# Shaping a minibinder for a DUF2218 protein

The target, a DUF2218 domain-containing protein from Burkholderiales: MASGPAKRHTTKGGVTVSDHPHIEALVNGDGHIMIGAIKPVRNAAVAYDGRQAVAMLRCQTDETLTSILKRLDAAIATAQASGERVDEWNQPGAKWA

The starting binder, 63 residues long: EDIFDEIEEVIENGSGAEAAEKIREVFEEAIRKAEEEGDEERERMLKIYKTIIFELLSDWLRQ

Structure prediction before any mutation:
Amino acid sequence: MASGPAKRHTTKGGVTVSDHPHIEALVNGDGHIMIGAIKPVRNAAVAYDGRQAVAMLRCQTDETLTSILKRLDAAIATAQASGERVDEWNQPGAKWA
Amino acid sequence: EDIFDEIEEVIENGSGAEAAEKIREVFEEAIRKAEEEGDEERERMLKIYKTIIFELLSDWLRQ
């Protein structure tokens, strides 16, 4: 373990502070994240916890991946704390594409 | 097999109710084929995508 590659922030089993701890928790379990064109929708960021989507965000077309990941991690934390998913796609007056 | 292209065509050609029925059929057929082939990873991924798509489009698909 002492000589592993230096660029990995966290792995299963945890280490120091992670940039995206909630995303890592999902990926370490049965969860998934999807970012990008999730046809038929475009520019979405979705976090799936192994049972349901807990965060569904709208991304800007020029938004950086770093910004998307930060927003998604925060949305997962919010959904876990509130017990209700974060859903930017099915709001009153919103259009999906 | 690119089921996502079929889904886009259905949405362009129909209402939300027609699209929901067709999309469900596309996913169920693909899941059935993966199950028959014993491809558990593909079966799992298809079920996840089906869930995500229906959750993303839930209001539109209920028309």

The target site combines strand residues (His32, Met34, Val46, Tyr48, Met56) with loops that include Ile38 to Val41, Arg51 to Ala53, Trp89, Asn90 and Trp96. Nothing here is measured: all structures and outcomes are computed predictions. Each mutant is compared with its parent, the best design so far.

## 1. I11M+E55Q+L56H+L57V

Problem: The starting binder has no reliable placement on the target. What do one substitution in helix 1 and three in helix 3 do?

Solution: This mutant is expected to be a weaker binder. It also lacks a reliable placement, so contacts cannot explain why.

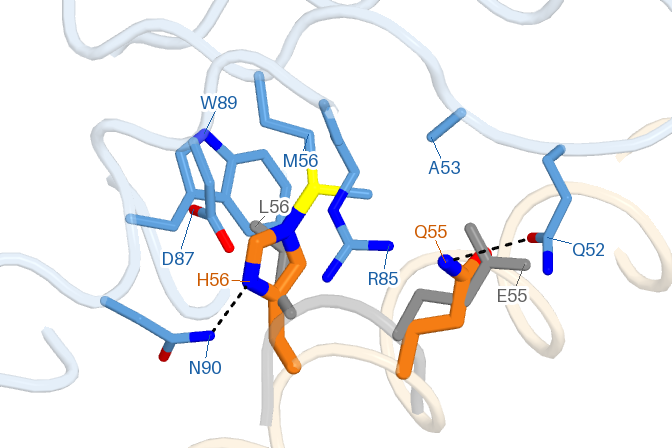
L56H and E55Q near target Ala53, Met56 and Trp89, with old side chains gray, new ones orange and target residues blue. Here and below, any dashes link polar atoms that lie close in one sampled model; the text counts only contacts that most of the models share.

## 2. W60Y

Problem: Binder Trp60, in helix 3, has no assignable contacts. Does tyrosine change anything?

Solution: Predicted binding is about the same. Docking remains uncertain, and the parent stays.

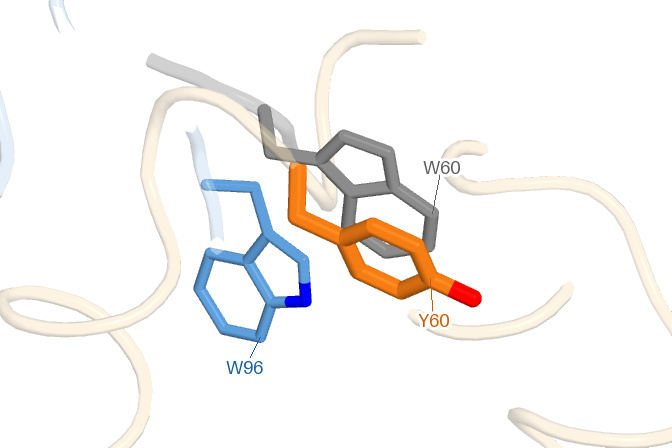
W60Y beside target Trp96.

## 3. Y49R+E55Q

Problem: Binder Tyr49 and Glu55 also lack clear partners. How do arginine and glutamine fare?

Solution: A stronger binder is expected, and it becomes the parent. It now docks clearly: Arg49 touches target Ile38 and hydrogen-bonds to the Lys39 backbone. Gln55 meets target Gln52, bonds to the Ala53 backbone and, through its own backbone, to Asn90. These bonds may anchor helix 3, though E55Q did not secure docking in mutant 1.

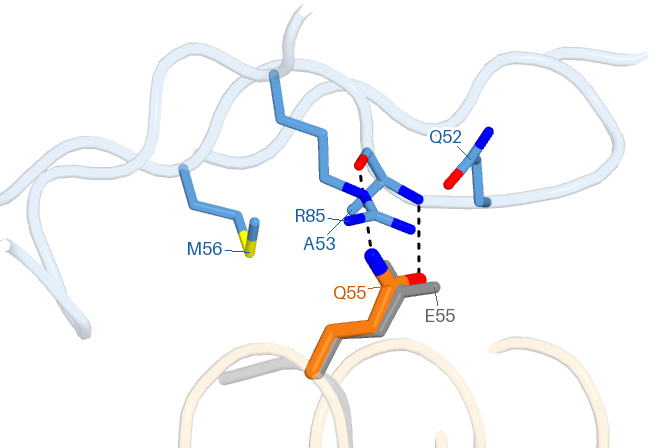
E55Q near target Gln52 and Ala53.

## 4. L56E+W60F

Problem: Binder Leu56 nestles against target Val41, Val46, Met56 and Trp89, its backbone bonding to Asn90, while Trp60 touches target Trp96. What follows from replacing both?

Solution: The mutant is expected to be a far weaker binder, and its docking becomes uncertain. A charge in a hydrophobic pocket is the likely cause, although W60F may contribute.

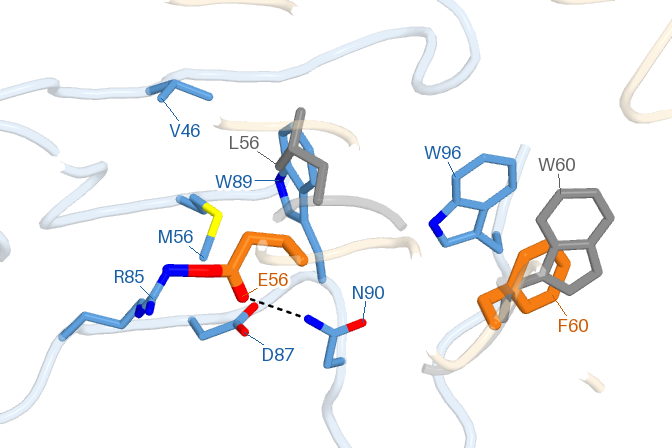
L56E and W60F with target Val46, Met56, Trp89 and Trp96.

## 5. I52V+D59N+W60Y

Problem: Binder Ile52 touches target Met34, Val46 and Tyr48. Asp59 meets target Asn90, and Trp60 target Trp96. Do three conservative substitutions matter?

Solution: Together they give an expected stronger binder and are carried forward. Val52 no longer reaches target Tyr48, while Asn59 and Tyr60 keep the old partners. Binder Glu8 and Arg49 lose touch with target Pro40 and Ile38, respectively. The contacts do not explain the gain.

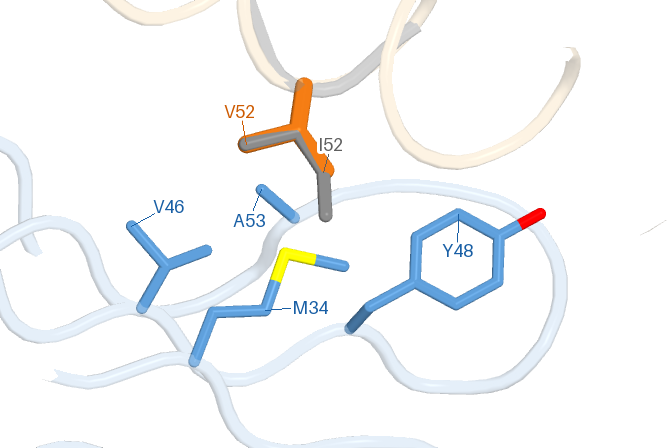
I52V near target Met34, Val46 and Tyr48.

## 6. I48L

Problem: Binder Ile48, in helix 3, rests on target Tyr48. How does its isomer compare?

Solution: Leucine is expected to make a weaker binder. It adds contact with target His32, but binder Arg44 loses its hydrogen bond to that histidine, possibly a poor trade.

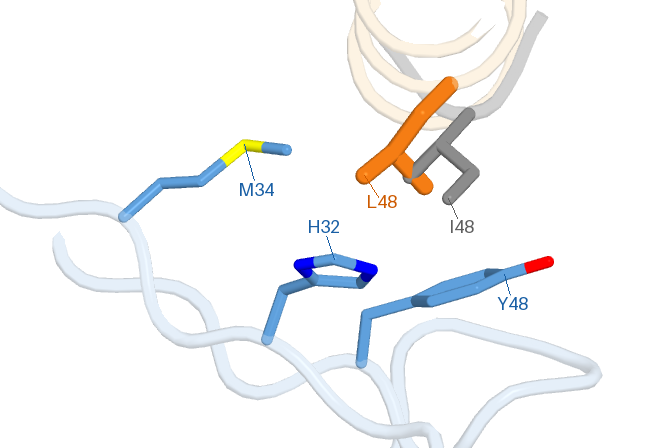
I48L beside target His32 and Tyr48.

## 7. V52I+I53R

Problem: Binder Val52 touches target Met34 and Val46, and Ile53 touches target Ile38 and Pro40. What if both grow?

Solution: The prediction is a weaker binder. Ile52 regains target Tyr48. Arg53 leaves target Pro40 and bonds to the Lys39 backbone, which binder Arg49 releases, and binder Glu8 loses its salt bridge to target Arg42. These losses may outweigh new contacts by binder Leu56 and Leu57.

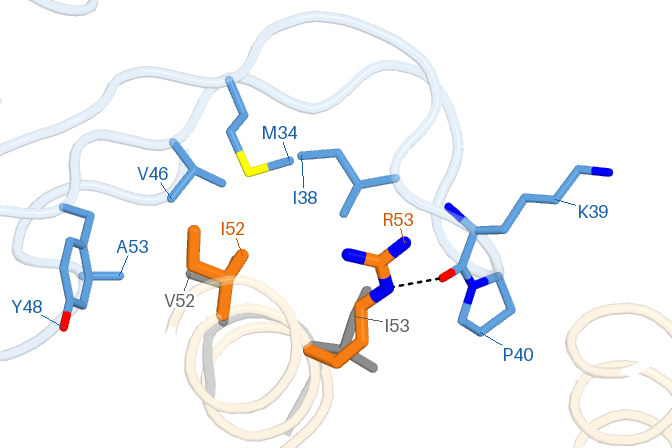
V52I and I53R near target Met34, Lys39, Pro40 and Tyr48.

## 8. I11R

Problem: Binder Ile11, in helix 1, lies against target Pro40 and Trp96. What does arginine do there?

Solution: It is expected to give a weaker binder. Arg11 keeps both partners and bonds to the Pro40 backbone, but sits near target Arg42, which loses its salt bridge to binder Glu8. Charge repulsion may be responsible.

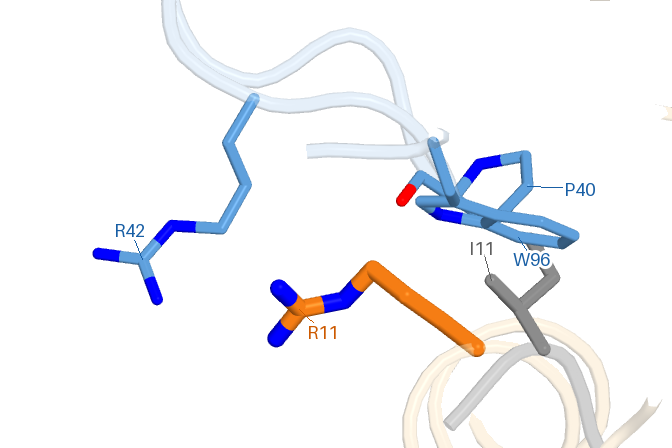
I11R with target Pro40, Arg42 and Trp96.

## 9. I11E

Problem: What if the same Ile11, against target Pro40 and Trp96, takes a negative charge?

Solution: Again a weaker binder is expected. Glu11 keeps only target Trp96. Since both charges fare poorly, this spot probably prefers a nonpolar side chain.

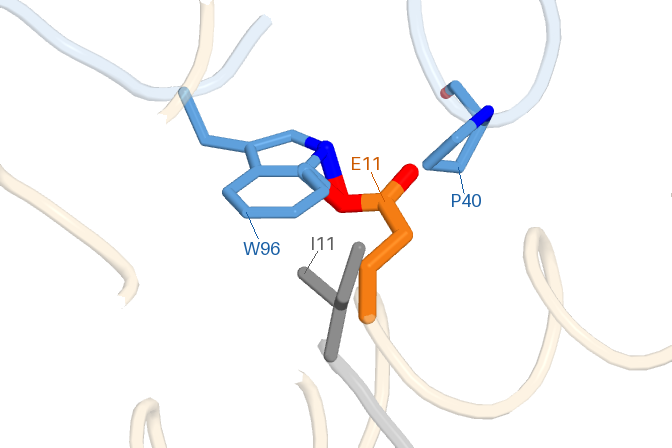
I11E near target Pro40 and Trp96.

## 10. Q55Y+N59F

Problem: Binder Gln55 touches target Gln52 and bonds to the Ala53 backbone. Both it and Asn59 bond through their backbones to target Asn90. How do aromatic rings compare?

Solution: A far weaker binder is predicted, with no dependable placement. The rings may be too bulky for these closely hydrogen-bonded positions.

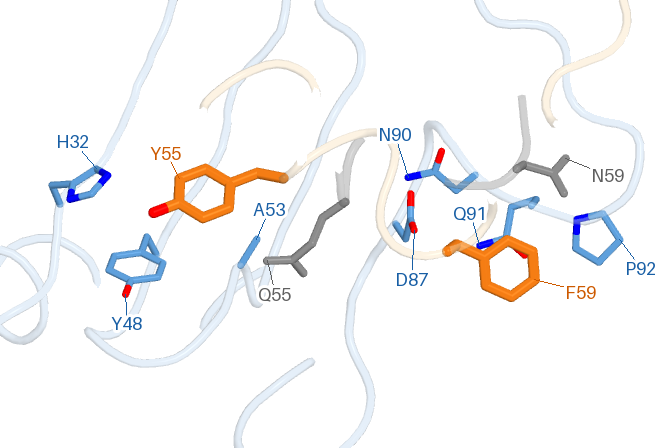
Q55Y and N59F near target Tyr48, Ala53 and Asn90.

## 11. E9R+S58A

Problem: Binder Glu9 has no lasting target contact, while Ser58 bonds to target Asn90 through both side chain and backbone. What does replacing them bring?

Solution: The mutant is expected to be a stronger binder and becomes the parent. Arg9 finds no steady partner, and Ala58 keeps only the backbone bond. Contacts do not explain the gain, though alanine may stabilize the helix.

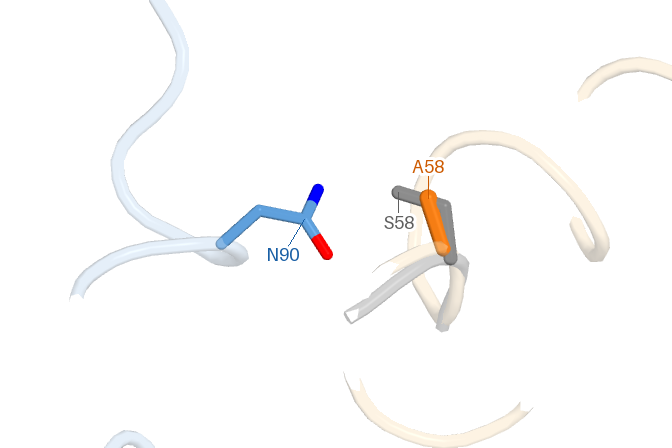
S58A beside target Asn90.

## 12. R44P+I48W

Problem: Binder Arg44 hydrogen-bonds to target His32, and Ile48 now touches target His32 and Tyr48. What happens with proline and tryptophan?

Solution: The pair is expected to make a much weaker binder, and docking turns uncertain. Proline may disrupt helix 3, and tryptophan may crowd the target's strands.

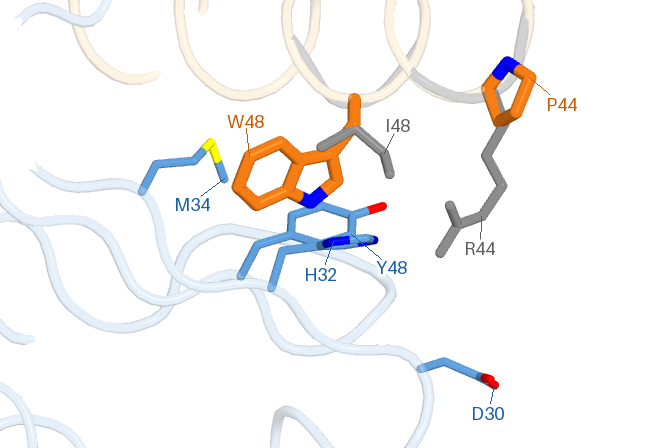
R44P and I48W near target His32 and Tyr48.

## 13. V52M+N59Q

Problem: Binder Val52 sits on target Met34 and Val46, and the Asn59 side chain now bonds to the backbone of target Asn90. What do longer side chains do?

Solution: A far weaker binder is expected, without a clear docking position. Both substitutions roughly preserve chemistry, suggesting that length matters at one or both sites.

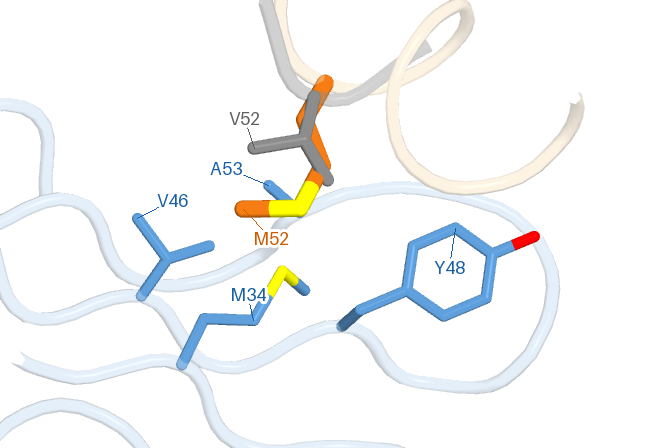
V52M near target Met34 and Val46.

## 14. I48W+N59I

Problem: Binder Ile48 meets target His32 and Tyr48, and Asn59 bonds to target Asn90. How does this pairing fare?

Solution: It too is expected to be a far weaker binder, and cannot be placed reliably. Tryptophan may be too large, and isoleucine cannot form side-chain hydrogen bonds, but neither is tested alone.

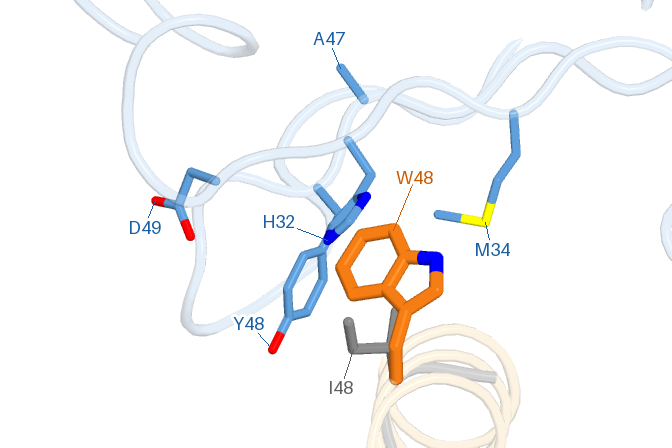
I48W beside target His32, Met34 and Tyr48.

## 15. I53W

Problem: Binder Ile53 rests on target Pro40. What does a large ring change?

Solution: The expected result is a weaker binder. Trp53 keeps Pro40 and bonds to the target's Lys39 backbone. However, binder Ile7, Glu8 and Arg49 lose their links to target Pro40, Arg42 and Lys39, respectively. As with arginine here, a larger residue seems to displace its neighbors.

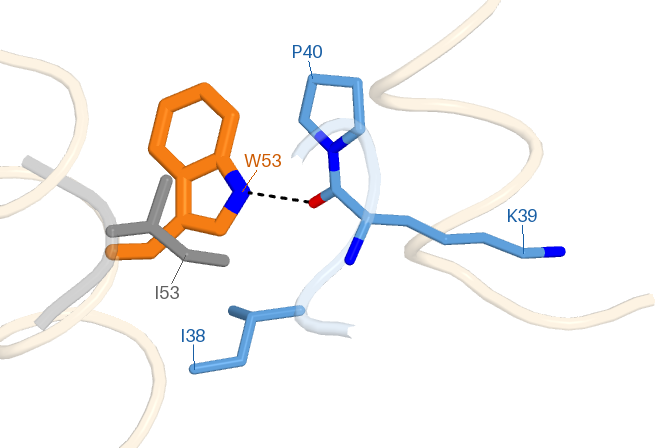
I53W near target Ile38, Lys39 and Pro40.

## 16. E12K

Problem: Binder Glu12, in helix 1, only grazes target Trp96. Does reversing its charge matter?

Solution: Lysine is expected to make a stronger binder and is kept. It lies against target Trp96, whose aromatic ring plausibly suits a long, positive side chain better than a carboxylate.

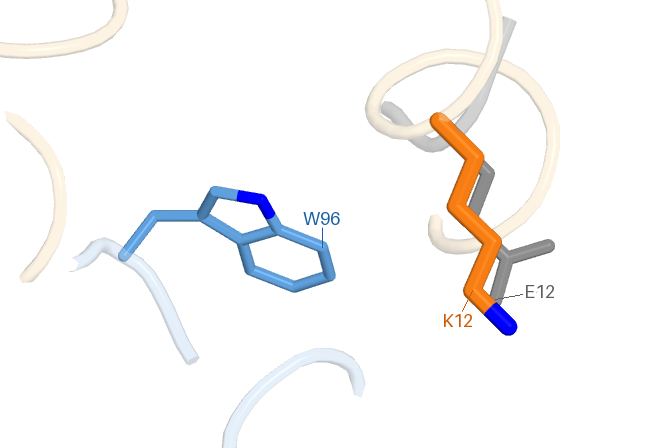
E12K beside target Trp96.

## 17. I7V+I11V+G14Y+E21R

Problem: Binder Ile7 touches target Pro40, and Ile11 touches target Pro40 and Trp96. Binder Gly14 (loop) and Glu21 (helix 2) have no lasting target contacts. What if all four change?

Solution: This mutant is expected to be a stronger binder and is adopted. The valines keep the old partners, while Tyr14 and Arg21 gain no steady ones. Binder Gln55 gains target Met56, Lys12 leaves target Trp96, and Arg49 loses its bond to target Lys39. No single substitution can be credited.

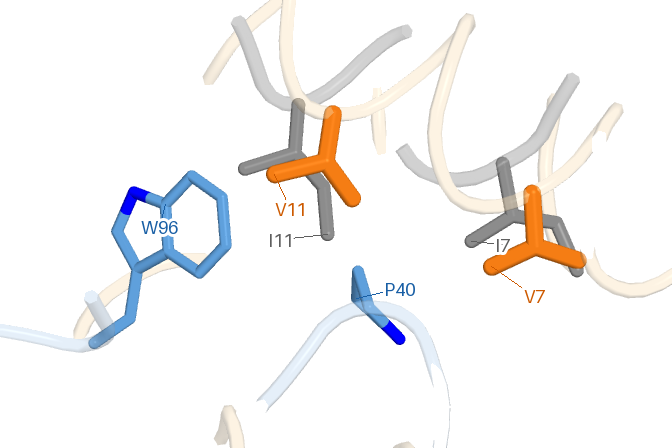
I7V and I11V with target Pro40 and Trp96.

## What this target wants

Mutant 17 is the best overall, expected to be a far stronger binder than the start: EDIFDEVERVVKNYSGAEAARKIREVFEEAIRKAEEEGDEERERMLKIRKTVIFQLLANYLRQ

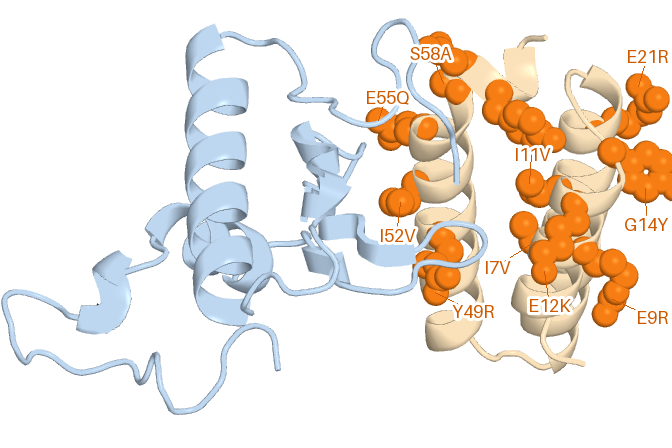
The final complex, with the target pale blue, the binder pale orange and side chains that differ from the start as orange spheres.

The predictions favor an interface carried by binder helix 3, with aliphatic side chains at its center. Ile48 covers target His32 and Tyr48, Val52 covers target Met34 and Val46, and Leu56 sits among target Val46, Met56 and Trp89. Amides suit the neighboring positions: Gln55 and Asn59 bond to the backbones of target Ala53 and Asn90. Binder position 58 appears to need only its backbone bond.

Target Pro40 and Trp96 form a second patch, covered by the binder's nonpolar Val7, Val11, Ile53 and Leu57 and aromatic Tyr60. Nearby, binder Asp5 forms a salt bridge with target Lys39.

The predictions disfavor charge at binder position 11, leucine at 48 and large residues at 53. On the less certain evidence of combined substitutions, they also argue against charge at 56, proline at 44, tryptophan at 48, longer side chains at 52, and replacing Gln55 or Asn59.